# Design review: a minibinder against an ESAT-6-like protein

The target is an ESAT-6-like protein from Bacillaceae, possibly a single domain of it. The site is a mostly helical surface with an adjoining loop, where aromatic and aliphatic side chains lie among charged ones.

Target sequence: MDSNHVTDLARKYADASEKVKDSEFAIRNIAMREISSWSGKTREQFDQEFQDMLKKYNWFAQELLETSGQLHKAAALIEQTNAEIAAAERAKELASNNLSCKKPTTA

Starting binder, 82 residues: EKENKKEMKILFRLILKEMAQLYVEFSEDDGDDFGKYVKKAIRKIMKEFAKMMAKLLGKDEDAEEEIEEAAEEVEKLLKKKQ

Predicted structure:
Amino acid sequence: MDSNHVTDLARKYADASEKVKDSEFAIRNIAMREISSWSGKTREQFDQEFQDMLKKYNWFAQELLETSGQLHKAAALIEQTNAEIAAAERAKELASNNLSCKKPTTA
Amino acid sequence: EKENKKEMKILFRLILKEMAQLYVEFSEDDGDDFGKYVKKAIRKIMKEFAKMMAKLLGKDEDAEEEIEEAAEEVEKLLKKKQ
């Protein structure tokens, strides 16, 4: 198992989340500039529909960041599992080597 | 009110361009599940935005032409990044 590959993927998700947040901010700023003189039902309809679209943008950014967090947790678990496997293998090797080392001391 | 629709068309084109630029940014992550997932989600958001444009512009022939031109611009951006 290679935790570095999972960590790299987690970084891709976090980077993607940041790019989506930057795009949302840019879109929001564009809209605020362009609609500042709008009023009435046209403005109210735009505001409602635009907020609904921004919720989807924001949800997507949150989904990417959550996935990044889950991948970081998975990478940590992979490293812990690899360490446990290595420790068990060394314990088996030490048990075998202790039997061999004991032979010289009994001589 | 006609001025509002003209300004709305300009706004929609600017927003679509921003979404297309975001989409293209992930086109270089070709072939893996990450790139496919992100592009699919952005495309879904762009489709929902197109529905919003049609609703607010009242399916005017000018509005449909603007949406079609924006879609062509997105396609050109995608081909350039290949």

The binder's first helix runs from target Trp38 past Ile27 to Lys19, and its second returns along target Phe60, Met53 and Phe46. All structures and binding effects here are computed, not measured, and may be mistaken. Each variant is made from and compared with the baseline, the best design so far, and its changes carry forward only if it becomes the new baseline.

## 1. L11F+E25K

In our computational screen, L11F+E25K is predicted to weaken binding greatly. In the baseline, binder Leu11 sits against target Ile30, Ala31, Glu34 and Phe46, while Glu25 forms a salt bridge with target Lys19. The variant cannot be placed reliably. Repulsion between the lysines is plausible, but neither change is isolated.

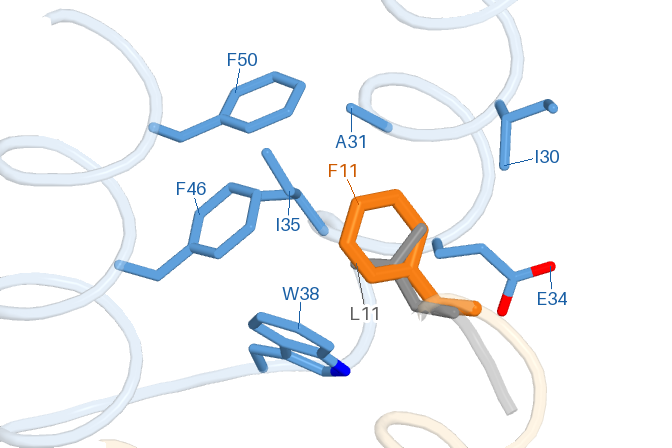
L11F near target Ile30, Glu34 and Phe46, with the old side chain gray, the new one orange and target residues blue. Only one of the repeated predictions is pictured each time, with dashes for its possible hydrogen bonds; the text follows the consensus of the predictions, so the two can differ.

## 2. M8V+L14M+I45D

The M8V+L14M+I45D variant loses predicted affinity. Binder positions 8 and 14 still touch target Trp38 and Ile30, respectively, but Asp45 gives up the isoleucine's contacts with target Tyr57 and Phe60. A carboxylate is costly to bury against aromatic rings, which makes I45D the likeliest cause, though unproven.

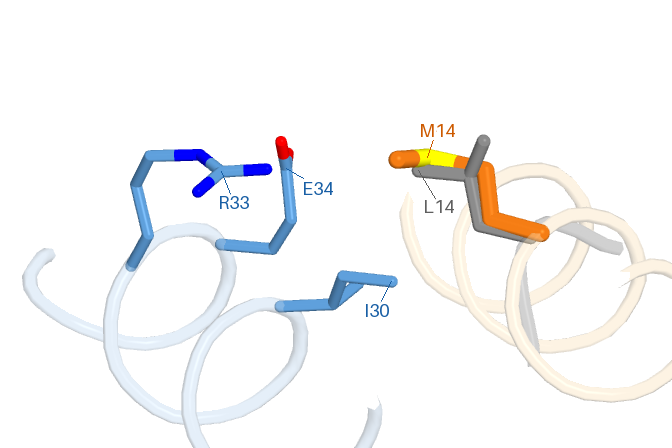
L14M beside target Ile30, Arg33 and Glu34.

## 3. I15K

With I15K, computed affinity falls far below the baseline. Binder Ile15, in the first helix, rests on target Ile27, and the lysine variant has no dependable bound structure. This nonpolar patch probably cannot accommodate a charge.

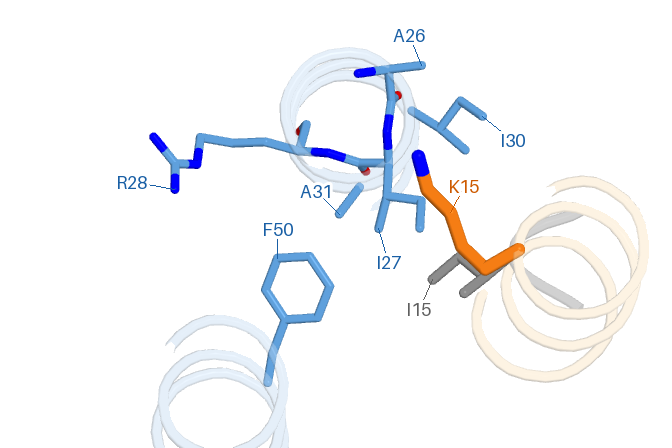
I15K laid onto the earlier design's pose, near target Ile27, Ile30 and Phe50.

## 4. L11F+E18F+Y37K

Under L11F+E18F+Y37K, modelled binding is far worse. Besides enlarging binder Leu11, the changes replace Glu18, which lies on target Ala26 and Ile27, and Tyr37, which meets target Phe60. The variant's placement is too uncertain to show which matters.

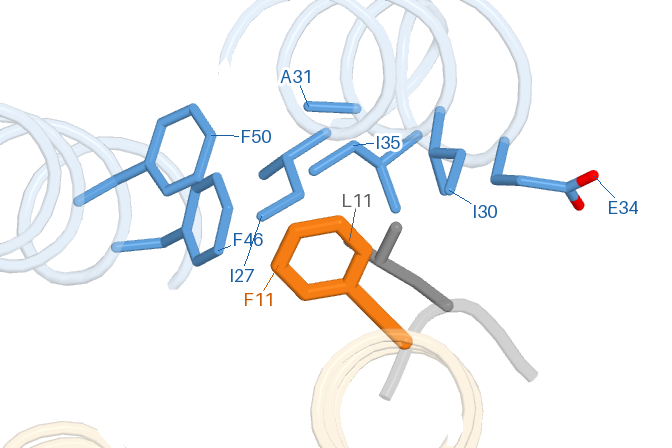
L11F among target Ile30, Ala31, Phe46 and Phe50.

## 5. I45F

The predicted affinity conferred by I45F far exceeds that of the baseline. Binder Phe45, in the second helix, keeps the isoleucine's contacts with target Tyr57 and Phe60 and adds Lys56. The broader ring likely fills the space between the aromatics and the lysine's hydrocarbon stem more completely. Elsewhere, binder Ile15 gains target Ile30 and Phe50. This becomes the baseline.

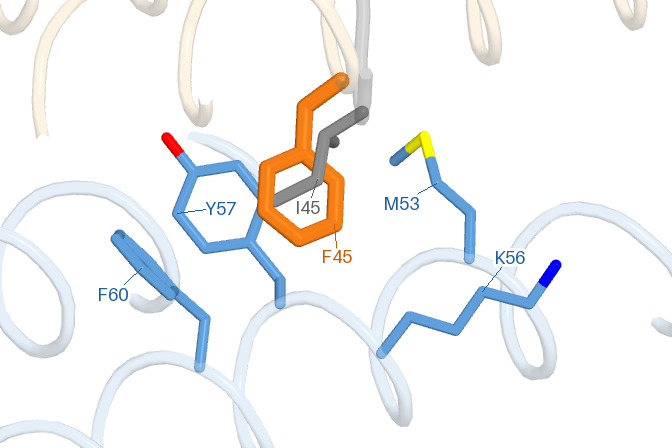
I45F beside target Lys56, Tyr57 and Phe60.

## 6. K55R

The screen predicts that K55R leaves binding essentially unchanged. Binder Lys55 only grazes target Glu49, whereas arginine forms a salt bridge with it. Competition from water may limit what that pairing is worth.

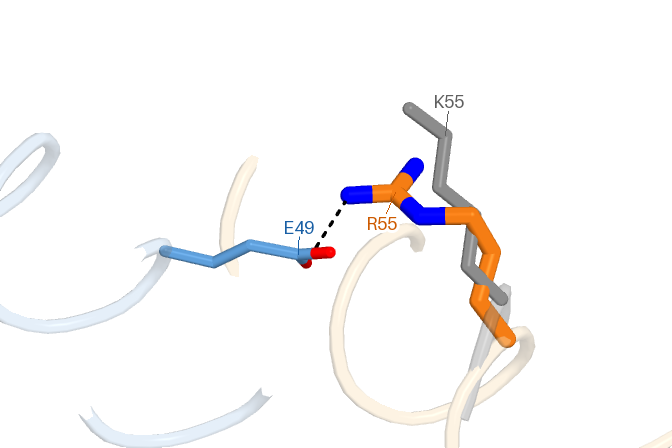
K55R opposite target Glu49.

## 7. I15Y+E25D

The I15Y+E25D variant loses much of its predicted affinity. Binder Ile15 fits among target Ile27, Ile30 and Phe50, where tyrosine may be too bulky, and shortening binder Glu25 could strain its bridge to target Lys19. No credible complex emerges to distinguish these explanations.

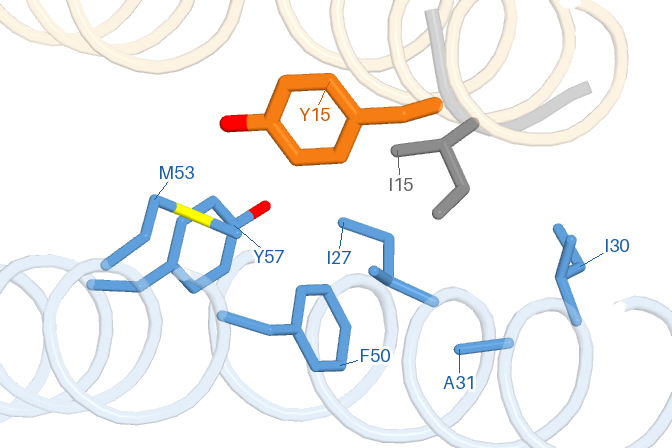
I15Y near target Ile27, Ile30 and Phe50.

## 8. D32E+F45L

With D32E+F45L, computed affinity decreases relative to the baseline. Binder loop position 32 makes no lasting target contact in either form. Leu45 still reaches target Lys56, Tyr57 and Phe60, but binder Tyr37 loses Phe60, and binder Ile15 loses target Ile30 and Phe50. Together with variant 5, this suggests that an aromatic ring suits position 45 better than a branched chain.

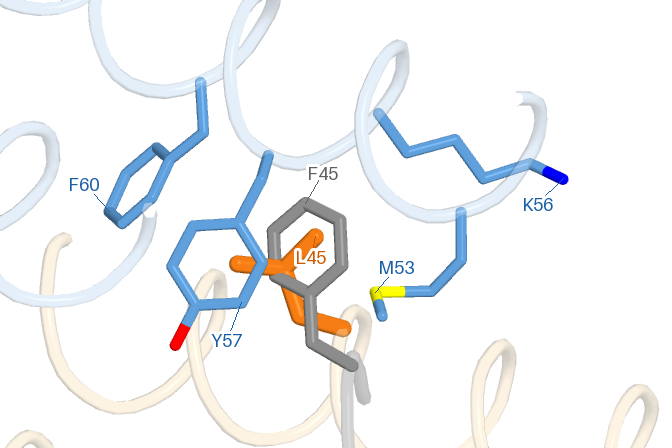
F45L beside target Lys56, Tyr57 and Phe60.

## 9. M19L

Under M19L, predicted binding is worse. Binder Met19 spans target Ile27, Met53 and Tyr57. Leucine misses Met53, and nearby binder Leu22 loses target Ser23 and Tyr57. Methionine's longer, flexible chain appears better shaped for this space.

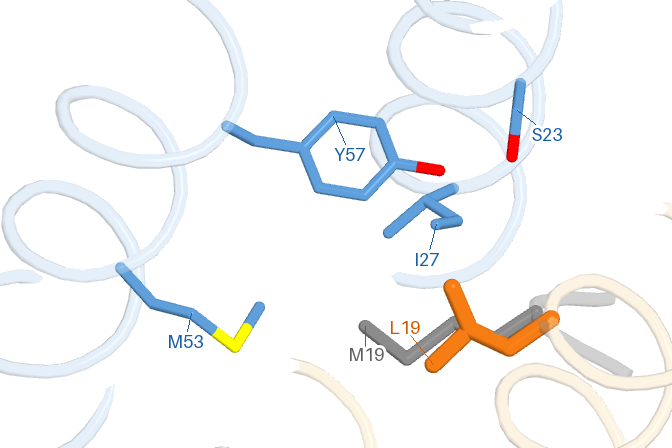
M19L among target Ile27, Met53 and Tyr57.

## 10. I15V+F49G+L56E

The modelled affinity of I15V+F49G+L56E trails the baseline by a wide margin. Valine trims binder Ile15, glycine removes a ring lying on target Phe50 and Met53, and glutamate puts a charge where leucine meets target Gln45 and Phe46. Each could cost nonpolar packing, but there is no trustworthy pose to check.

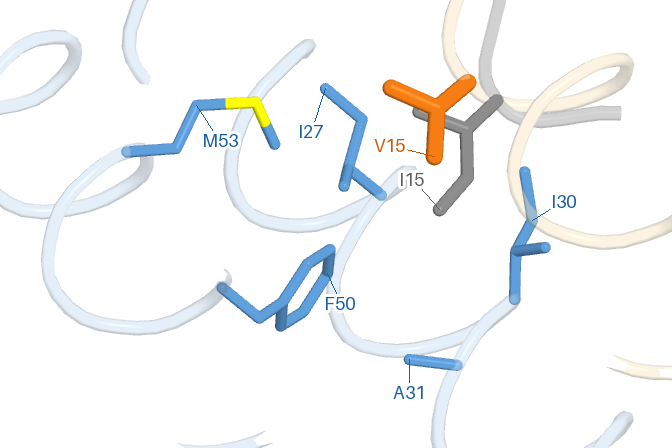
I15V near target Ile27, Ile30 and Phe50.

## 11. L11F+L56Y+E61L

In the screen, L11F+L56Y+E61L is predicted to strengthen binding. Binder Tyr56 keeps the leucine's contact with target Phe46, trades Gln45 for Thr42, and adds hydrogen bonds to Glu49 and the Phe46 backbone. Binder Phe11 gains target Ile30, Ala31 and Phe50 but loses Trp38, while binder loop position 61 stays out of the interface.

Tyrosine's mix of packing and hydrogen bonding is a plausible contributor, though it is not isolated. Phe11 is evidently tolerated here, so it need not explain variants 1 and 4. All three changes enter the baseline.

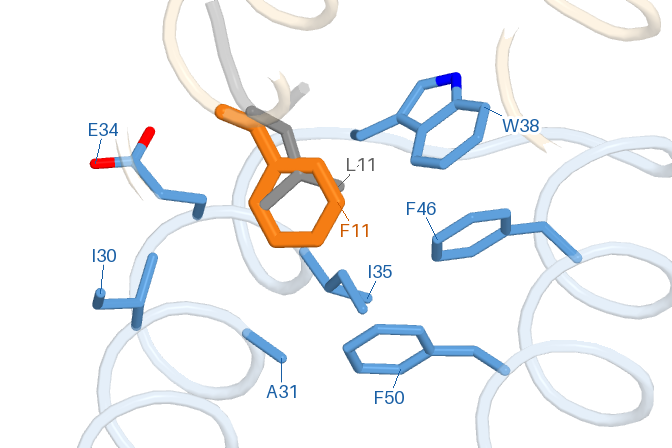
L11F among target Ile30, Ala31, Trp38 and Phe50.

## 12. F26E

The F26E variant loses computed affinity. Phe26, in the binder loop between the helices, covers target Ala16, while glutamate only brushes Ala16 and Lys19. The nearby positive charge apparently does not repay the lost nonpolar contact.

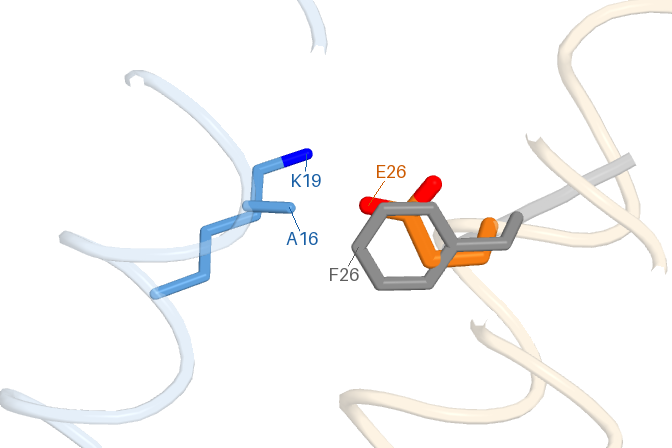
F26E beside target Ala16 and Lys19.

## 13. F34L

With F34L, predicted affinity roughly matches the baseline. Binder Phe34, in the second helix, touches target Leu9, Lys12, Tyr13 and Ala16. Leucine retains all but Leu9, suggesting that the ring is dispensable.

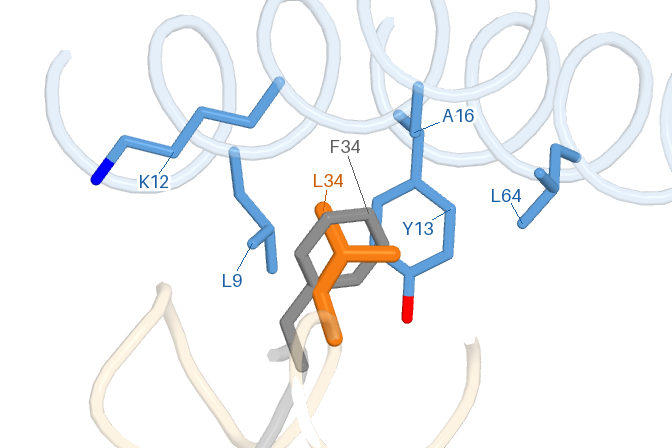
F34L near target Leu9, Lys12, Tyr13 and Ala16.

## 14. F34V

Under F34V, modelled binding is largely unaffected. Binder Val34 keeps only target Lys12 and Tyr13, while at the other end binder Asn4 gains target Ser37. Position 34 seems tolerant of smaller nonpolar residues, although shifts elsewhere may compensate.

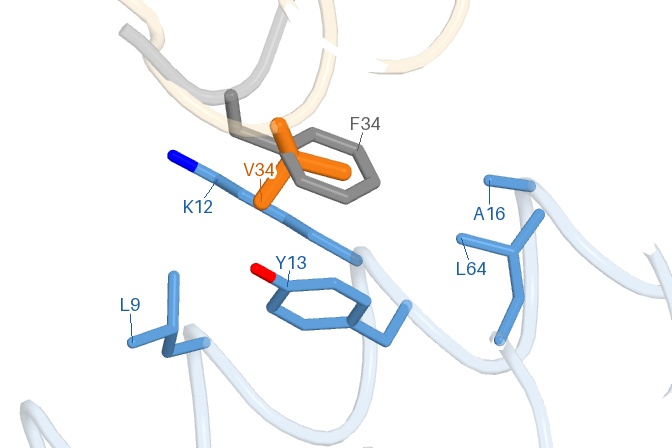
F34V near target Leu9, Lys12, Tyr13 and Ala16.

## 15. L22Y+E25G+Y56N

The expected affinity of L22Y+E25G+Y56N falls far short of the baseline. Binder position 22 trades target Val20 for Ser23, and Gly25 loses the salt bridge to target Lys19. Binder Asn56 scarcely reaches target Thr42, Phe46 and Glu49, and lacks the tyrosine's hydrogen bonds. Losses at both ends of the site probably add up.

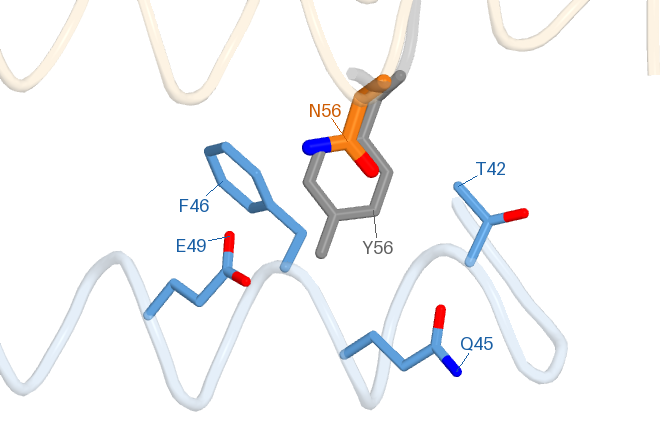
Y56N beside target Thr42, Phe46 and Glu49.

## 16. E18D

E18D is predicted to leave binding about the same. Binder Glu18 lies along target Ala26 and Ile27, whereas the shorter aspartate hydrogen-bonds to target Ser23. The exchange of packing for a polar contact appears roughly even.

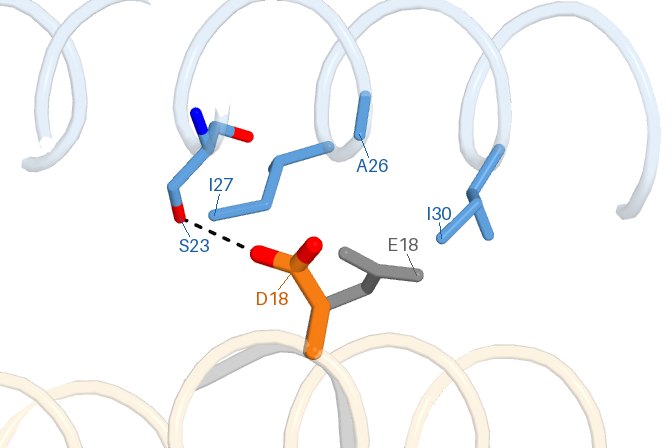
E18D near target Ser23, Ala26 and Ile27.

## 17. E18D+F26L

The E18D+F26L variant loses predicted affinity. Binder Asp18 again bonds to target Ser23, and Leu26 still touches target Ala16. Because E18D alone is neutral, the loss points to F26L, at least in this pairing. Leucine may cover the surface less well than a flat ring.

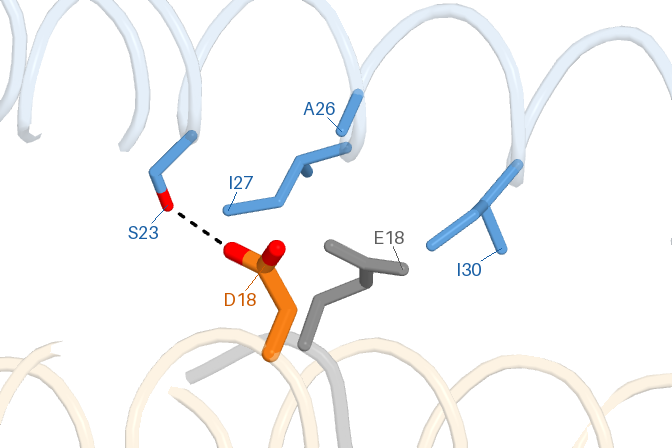
E18D with target Ser23, Ala26, Ile27 and Ile30.

## 18. M8K+F11L

With M8K+F11L, computed affinity increases relative to the baseline. Binder Lys8 lies against target Trp38, as methionine does, and the restored Leu11 keeps target Ala31 and Phe46, exchanging Ile30, Glu34 and Phe50 for Ile35. New hydrogen bonds join binder Asn4 to target Ser37 and the Trp38 backbone, and binder Glu7 to the target Ser36 backbone. The pair may let the first helix settle against the target loop, though neither change can be credited alone. Both are kept.

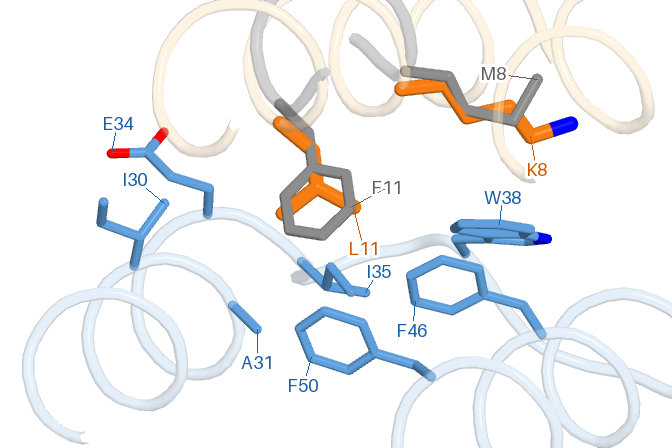
M8K+F11L near target Ala31, Ile35, Trp38 and Phe46.

## The resulting design

Variant 18 is the best design overall. It carries M8K+I45F+L56Y+E61L relative to the start, is predicted to bind far better, and has a confidently modelled interface.

Final sequence: EKENKKEKKILFRLILKEMAQLYVEFSEDDGDDFGKYVKKAIRKFMKEFAKMMAKYLGKDLDAEEEIEEAAEEVEKLLKKKQ

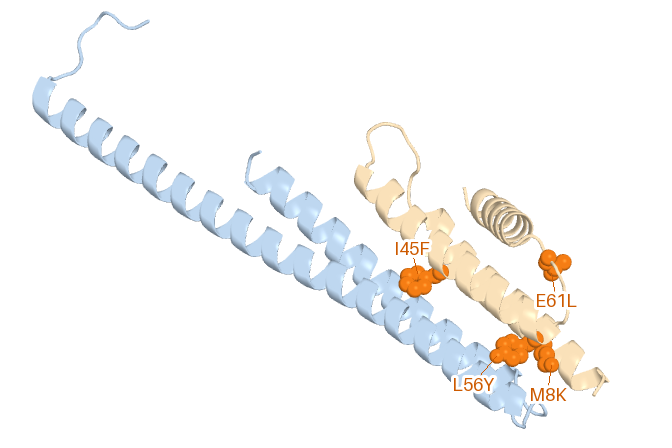
The final complex, with the target pale blue, the binder pale orange and side chains that differ from the start as orange spheres.

## What this target wants from a binder

The predictions favor a closely fitted nonpolar core. The clearest preference is phenylalanine at binder position 45, against target Lys56, Tyr57 and Phe60. Branched Ile15 and flexible Met19 on the binder cover target Ile27, while binder Phe49 and Met52 cover target Phe50 and Met53.

Toward the ends of the site, they favor packing combined with polar contacts. At one end, binder Phe26 covers target Ala16 and binder Glu25 pairs with target Lys19. At the other, binder Tyr56 meets target Phe46 and Glu49, and binder Asn4, Glu7, Lys8 and Leu11 engage the target loop. Of these end positions, only 26 is tested alone.

The predictions argue against lysine at binder position 15, leucine at 19, and glutamate or leucine at 26. Combined changes also caution against resizing Ile15, replacing Glu25, or removing the rings at 45, 49 and 56. Smaller nonpolar residues at 34, aspartate at 18 and arginine at 55 are each tolerated, with no predicted gain.